# Side-chain swaps in a nanobody designed against TonB

The target, energy transducer TonB from the Chryseobacterium group (possibly a single domain): MKIKITLIGLLLSIISYAQELPTTGVQTYSQNTKESKTNNNKVYTDVEQAPEFPGGINAFRKKFAENLDLSKIEAKGVVSSELSFTIEKDGTLTDLKAEGKNAQFNSSVIAAVKSIKMKWIPGKMDGGYVRSTFKMPLRMAFE

The starting nanobody: DVQLQASGGGSVQAGGSLRLSCVASQNDIYIYAVGWYRQVPGSQRERVALILFKKIQYAGSVEGRFTISRDNAKNSIYLQMNNLKPEDSAVYYCRASNDRAYWGQGTQVTVSS

Co-folded model of the target and the binder:
């Protein structure tokens, strides 16, 4: 009797909604760090300097893929989800969500992100770190 | 799109070993589920081994004898085949998939008694 192995494909399409072509002013004035003109509670979708995972987006994609467990998901056809989270001013993540039709897939996506222990470099606006959004669409074909 | 080129097939006696290699034309093979499949004439292609991101899966008939691995720096996928049996004789194909599947050319493995 042949044992069937489920055919699974994953497309890691990464669209960084917080990525802009900012003028990255390296702030050299220590006095300016206390006078942020930004709203401390606002979550930015557009920033002058995009948030960045250490080693860049490809390092994040690699860590994410290494922690992604799809082995127990029962699905057929292409499953999609949108991963999103807020990068806080200290580089920690909040508002972690995966929105899609398959709850098992969404849970696996969330668990993979939670397994990554490295902090992000936050986005910048007006010379200061701000809270900002990251989004990444995901698509995977299941047998 | 990704192009895959498999190699390393050949003839061996039962109990022998072979190592298959598959080179991808694109970087970043870590974003794909990658695997090895085999086909004998007149049969459907069957999955032999799969790297499904965090998890690795094997067909029961090869578990403990075959090892799949990946080298992302070399854009390469490998299948180490030990303790080969005549029933392992087939054309072997590498595959990379996301929402689409990409196939390598086959490489013949022949195991004689």
């Amino acid at each position: 009797m042949k044992i069937k192995i489920t055919l699974i494909g994953l497309l890691l399409s990464i669209i960084s909604y917080a990525q802009e072509l900012p003028t990255t002013g390296v702030q050299t004035y220590s006095q300016n760090t206390k006078e942020s003109k930004t709203n401390n509670n606002k979550v930015y979708t557009d920033v002058e300097q995009a948030p960045e995972f250490p080693g860049g987006i490809n390092a994040f994609r690699k860590k994410f893929a290494e922690n992604l467990d799809l082995s127990k998901i029962e699905a057929k056809g292409v499953v999609s989800s949108e991963l999103s989270f807020t990068i806080e001013k200290d580089g920690t993540l909040t508002d972690l969500k995966a929105e899609g039709k398959n709850a098992q897939f969404n849970s696996s996506v969330i668990a993979a992100v939670k397994s990554i222990k490295m902090k992000w470099i936050p986005g910048k606006m007006d010379g200061g770190y701000v809270r900002s959004t990251f989004k990444m669409p995901l698509r995977m074909a299941f047998e | 799109d990704v192009q895959l080129q498999a190699s390393g097939g050949g003839s061996v006696q039962a109990g022998g070993s072979l190592r298959l290699s598959c080179v991808a034309s694109q970087n970043d093979i870590y974003i794909y589920a990658v695997g090895w499949y085999r086909q004998v004439p007149g049969s459907q292609r069957e999955r032999v081994a799969l790297i499904l991101f965090k998890k690795i899966q094997y067909a029961g008939s090869v578990e403990g004898r075959f090892t799949i691995s990946r080298d992302n720096a070399k854009n390469s996928i490998y299948l180490q085949m030990n303790n080969l049996k005549p029933e392992d004789s087939a054309v072997y194909y590498c595959r990379a998939s996301n929402d689409r599947a990409y196939w390598g050319q086959g490489t013949q493995v022949t195991v004689s008694s």

In the starting complex, CDR1 lay against the target's helical R61 and K62, CDR2 covered A65 through S71 and reached M140, and CDR3 met the strand carrying R139 and A141. All structures were predicted, and each swap's effect was judged from the modelled interface, with nothing measured. Swap positions always refer to the binder.

## F to I at position 53, N to D at 98, D to E at 99

Binder F53 nestled among target A65, L68, L70 and M140. N98 shared a backbone hydrogen bond with target A141, and D99 formed a salt bridge with target R139. Computed binding went down sharply, leaving no reliable placement. Isoleucine may have underfilled the hydrophobic patch, although the other swaps could share the blame.

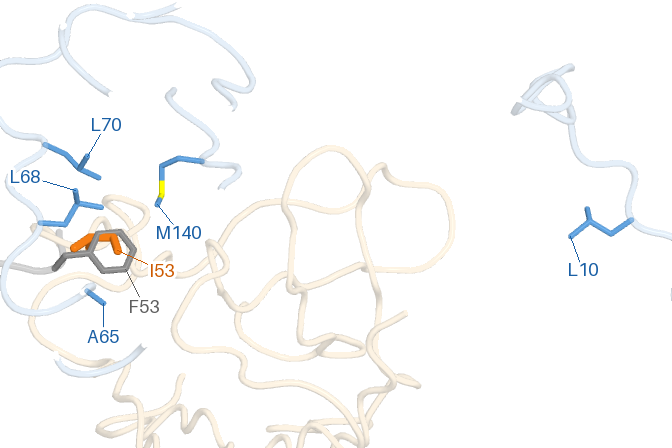
F to I at position 53 (old side chain gray, new orange), with target A65, L68, L70 and M140 in blue. Here and below, any dashes link polar atoms that lie close in one sampled model; the discussion ignores those that don't recur across predictions.

## Y to L at position 30, F to D at 53

In the starting design, Y30 leaned on target R61 and K62, while F53 covered the hydrophobic patch. This variant was expected to be a far weaker binder, and its contacts were uncertain. Burying a carboxylate among leucines would probably be costly.

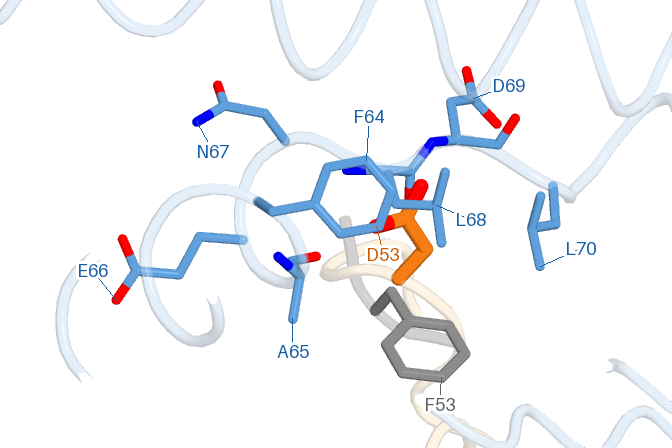
F to D at position 53, overlaid on the earlier pose beside target A65, L68 and L70.

## A to I at position 59, S to I at 97, D to T at 99

Binder A59 and S97 had no consistent partners, whereas D99 paired with target R139. By the model, binding became much less likely, with no settled orientation. Threonine cannot keep a salt bridge, and two β-branched residues may also have distorted CDR3.

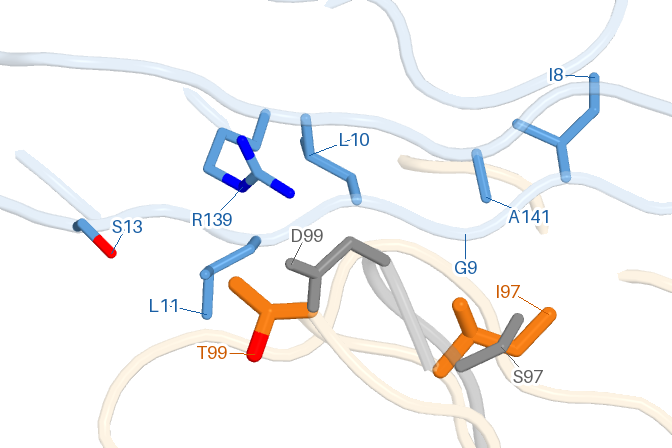
D to T at position 99 and S to I at 97, overlaid near target R139 and A141.

## S to V at position 97, D to W at 99

These swaps again replaced the binder's unengaged S97 and salt-bridging D99. Together they were expected to reduce affinity greatly. No dependable complex emerged to show whether the branched valine, the bulky indole or their combination was responsible.

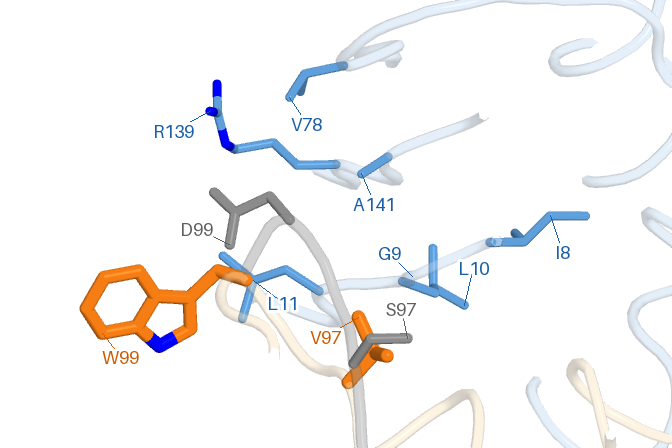
D to W at position 99 and S to V at 97, overlaid near target L11, V78 and R139.

## I to V at position 31, A to I at 59, D to W at 99

Binder I31 only grazed target R61, A59 lacked a partner, and D99 held target R139. Computed binding was essentially unchanged, so the starting sequence remained the best design so far.

V31 now touched target L12, I59 reached target I3, and W99 lay against target L11, V78 and R139. Binder N98 gained a backbone hydrogen bond to target G9. These contacts may have offset the lost salt bridge, which was apparently dispensable in this combination.

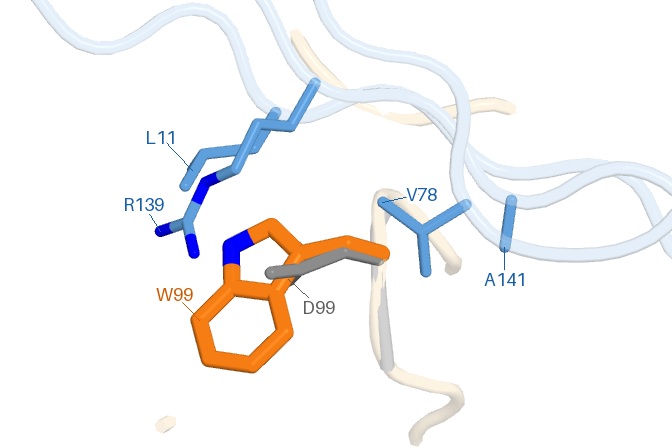
D to W at position 99, with target L11, V78, R139 and A141.

## L to F at position 52, S to I at 97

Binder L52 rested on target L70 and S71, while S97 made no lasting contact. The pair was expected to weaken binding severely, and the nanobody could not be placed reliably. A phenyl ring may have crowded the target loop, or isoleucine may have disturbed CDR3.

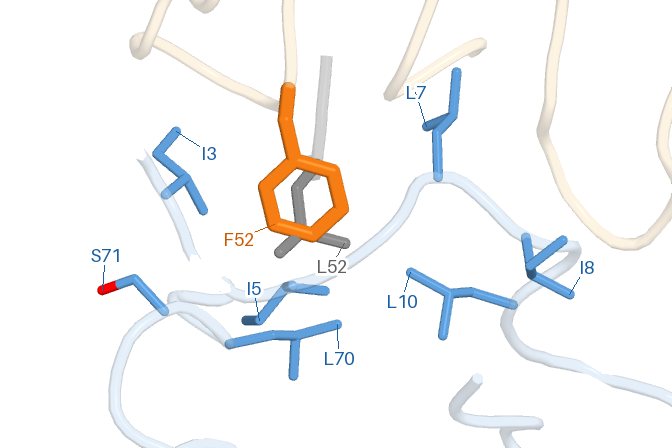
L to F at position 52, with target I8, L70 and S71.

## S to Y at position 97, D to Q at 99

Of these binder residues, only D99 had a regular partner, target R139. Computed binding fell steeply, with no trustworthy new contacts. Losing the charge while adding a large ring nearby plausibly spoiled the fit against the target strand.

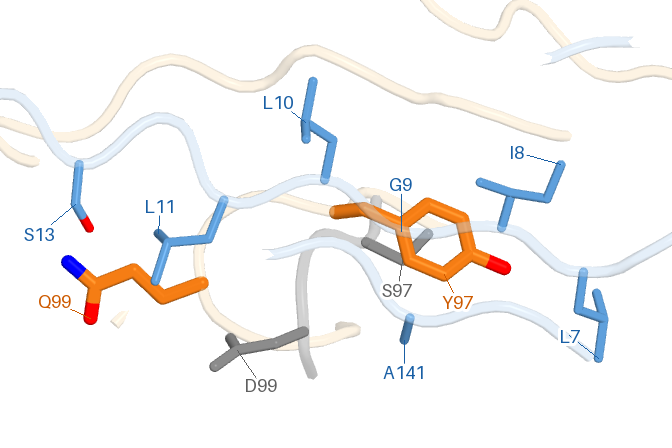
D to Q at position 99 and S to Y at 97, overlaid near target L7, L11 and A141.

## I to F at position 31, F to V at 53, N to D at 98

Originally, I31 brushed target R61, F53 filled the hydrophobic patch, and N98 bonded to target A141's backbone. The model rated this variant much less likely to bind and left its position unresolved. Valine is nonpolar, but was probably too short to replace the ring.

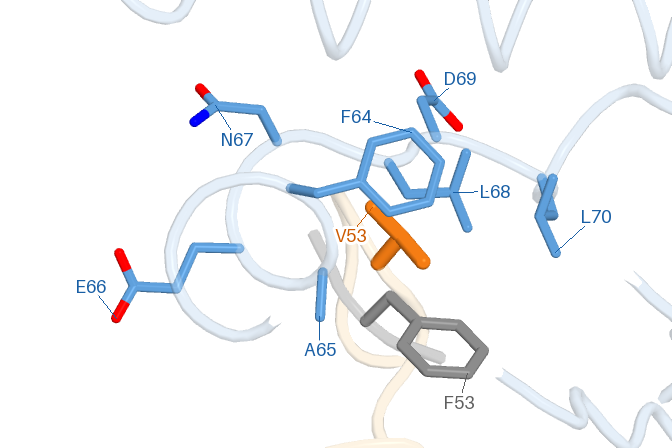
F to V at position 53, overlaid near target A65, L68 and L70.

## Y to V at position 32, N to F at 98

Binder Y32 had no persistent contact, and N98 met target A141 through its main chain. A far weaker binder was predicted, without a clear docking arrangement. The contacts do not explain this, since phenylalanine could in principle make the same backbone bond.

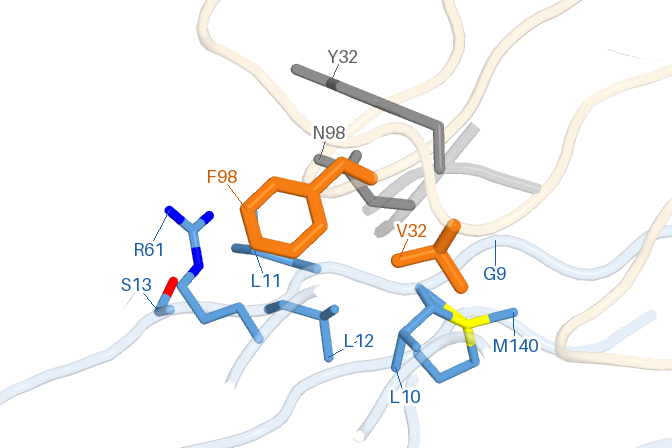
N to F at position 98 and Y to V at 32, overlaid near target G9, L10 and L11.

## I to F at position 31, L to F at 52, N to D at 98

Binder I31 skimmed target R61, L52 sat against target L70 and S71, and N98 paired with target A141. Predicted affinity dropped heavily, and the geometry was uncertain. Extra aromatic bulk and the new charge were both plausible causes.

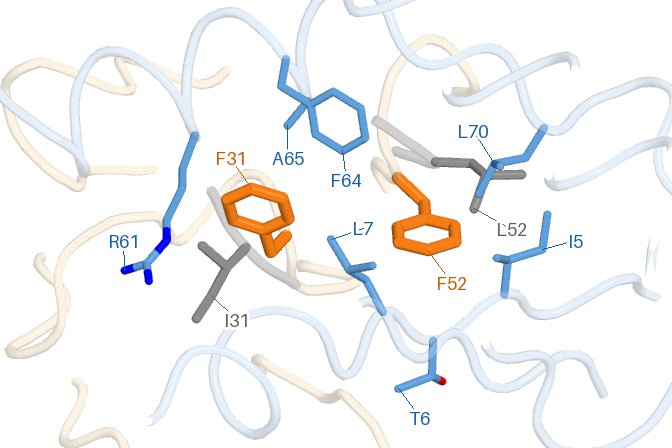
L to F at position 52 and I to F at 31, with target R61, A65 and L70.

## L to V at position 52, A to R at 59, N to V at 98

Binder L52 contacted the target's L70 loop and N98 its A141 backbone, while A59 was unengaged. Computed binding went far down, with no convincing complex. Valine may have reached too little of the loop from position 52 or strained CDR3 at 98.

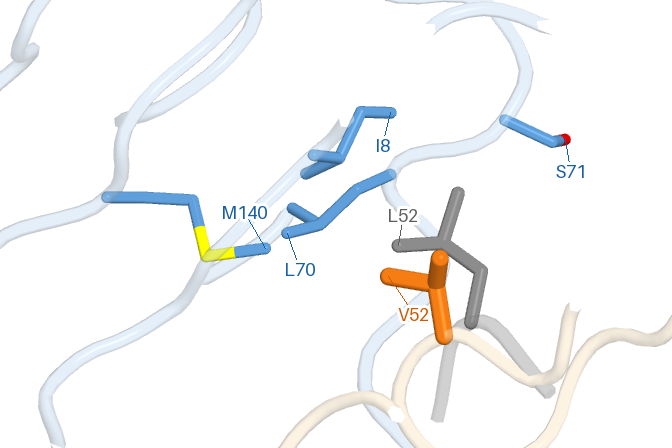
L to V at position 52, overlaid near target I8, L70, S71 and M140.

## Y to F at position 32, F to L at 53, N to D at 98

Binder Y32 had no fixed partner, F53 occupied the hydrophobic patch, and N98 bonded to the target strand. These modest swaps were expected to reduce affinity drastically, and gave no reliable structure. Every variant with aspartate at 98 fared badly, but none tested it alone.

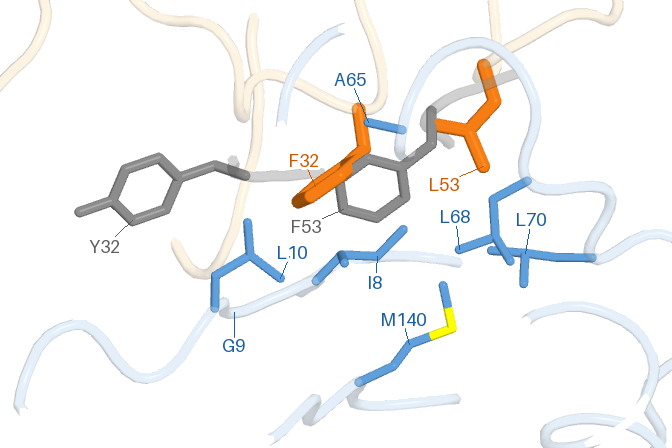
F to L at position 53 and Y to F at 32, with target L10, L68 and M140.

## S to V at position 97, D to Y at 99

Binder S97 was unattached, and D99 neutralized target R139. The variant was much less likely to bind, by the model, and its contacts were unresolved. It echoed the earlier valine and tryptophan pair. Since an aromatic at 99 had been tolerated in a variant retaining S97, valine was a reasonable suspect.

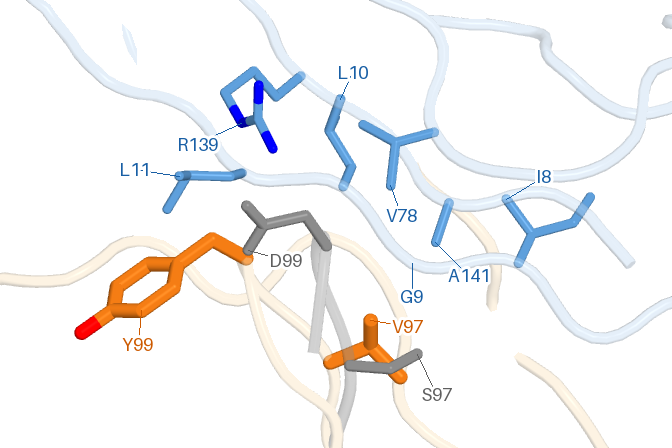
D to Y at position 99 and S to V at 97, overlaid near target L11, V78 and R139.

## D to E at position 28, I to A at 31, L to I at 50

Binder D28 and I31 both made glancing contact with target R61, and L50 had no steady partner. This variant was expected to be a stronger binder and became the best design so far, carrying all three swaps forward.

E28 formed a salt bridge with target R61 and a hydrogen bond to target N58. A31 just brushed target L10, and I50 remained unengaged. Glutamate's extra methylene probably brought the carboxylate within reach of the helix, although its contribution was not isolated.

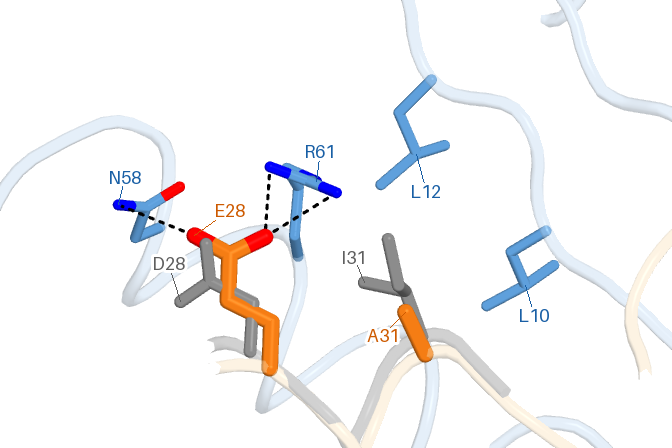
D to E at position 28 and I to A at 31, with target L10, N58 and R61.

## Y to W at position 30, S to M at 97

In the updated design, Y30 still lay on target R61 and K62, while S97 now touched target L7 and hydrogen-bonded to target I8's backbone. Computed binding went up, and both swaps were kept.

W30 retained the same partners, perhaps offering their long cationic side chains a broader aromatic face. M97 gave up the hydrogen bond but contacted target L7, A141 and E143. Its flexible, unbranched chain may fit where branched or aromatic residues did not, though those were tried in a different background. Either swap could have driven the gain.

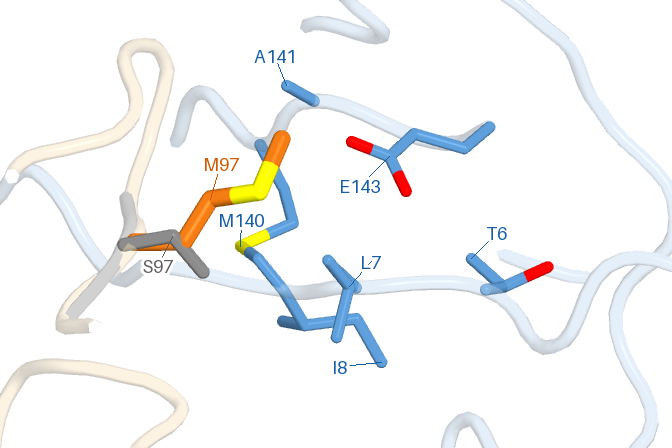
S to M at position 97, with target L7, I8, A141 and E143.

## L to I at position 52, F to N at 53, K to Q at 54

Binder L52 now touched target I8, L70 and S71, and F53 sat among target L10, A65, L68 and M140. K54 ran along target N67 to D69, bonding backbone to backbone with L68. The swaps were expected to reduce affinity sharply and were dropped. With no credible placement to inspect, a polar amide in the hydrophobic patch seemed the likeliest cause.

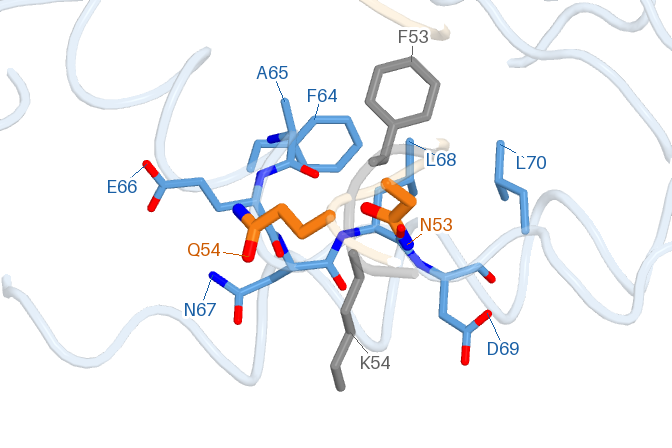
F to N at position 53 and K to Q at 54, overlaid near target A65, L68 and D69.

## K to Q at position 55, M to R at 97, D to Y at 99

Binder K55 touched target S71 and formed a salt bridge with D69. M97 lay against target L7, A141 and E143, while D99 contacted target L11 and V78 and paired with R139. This was expected to be a far weaker binder than the best design so far, with no well-defined complex. Removing both salt bridges probably hurt, and arginine may have suited the leucine contact poorly.

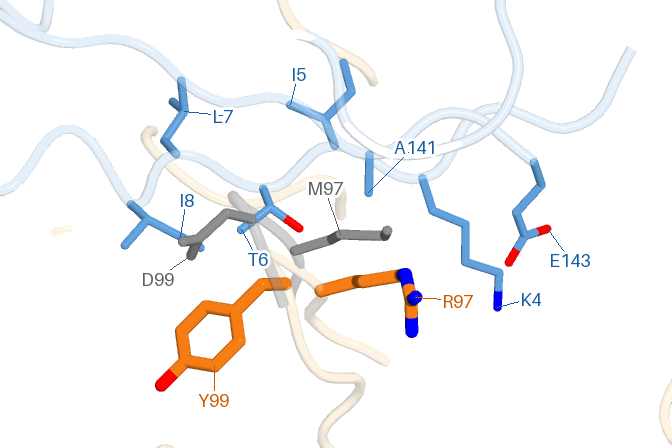
D to Y at position 99 and M to R at 97, with target L7, A141 and E143.

## The resulting design

The overall best combined D to E at position 28, Y to W at 30, I to A at 31, L to I at 50 and S to M at 97. It was expected to be a much stronger binder than the start.

Its sequence: DVQLQASGGGSVQAGGSLRLSCVASQNEIWAYAVGWYRQVPGSQRERVAIILFKKIQYAGSVEGRFTISRDNAKNSIYLQMNNLKPEDSAVYYCRAMNDRAYWGQGTQVTVSS

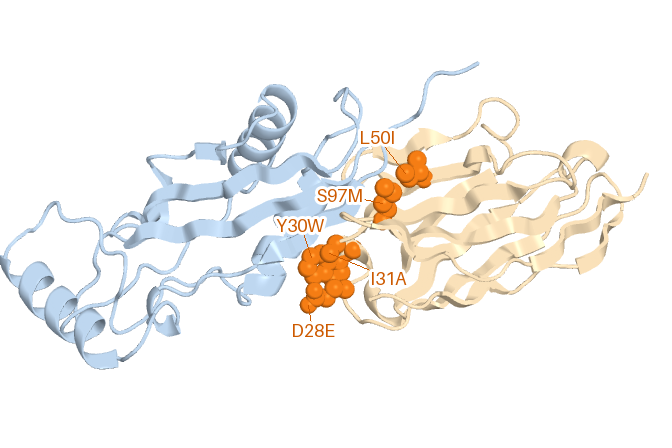
The final complex, with TonB pale blue, the nanobody pale orange and the changed side chains as orange spheres.

The predictions favored a hydrophobic CDR2 center, with L52 against target I8 and L70, and F53 among target L10, A65, L68 and M140. Beside it, binder K54 supplied a backbone bond and K55 a positive charge for target D69. Facing the target's basic helix, they favored a long acidic side chain at 28 and a broad aromatic at 30.

In CDR3, the preferred arrangement had flexible methionine at 97 and N98 bonded to the backbones of target G9 and A141. Salt bridges flanked them, from binder R95 to target E143 and from binder D99 to target R139.

The predictions argued against smaller or polar residues at 53, replacing L52 or N98, β-branched or aromatic residues at 97, and changing D99 without compensating contacts. Because swaps always came in groups, those cautions apply most firmly to the combinations tried.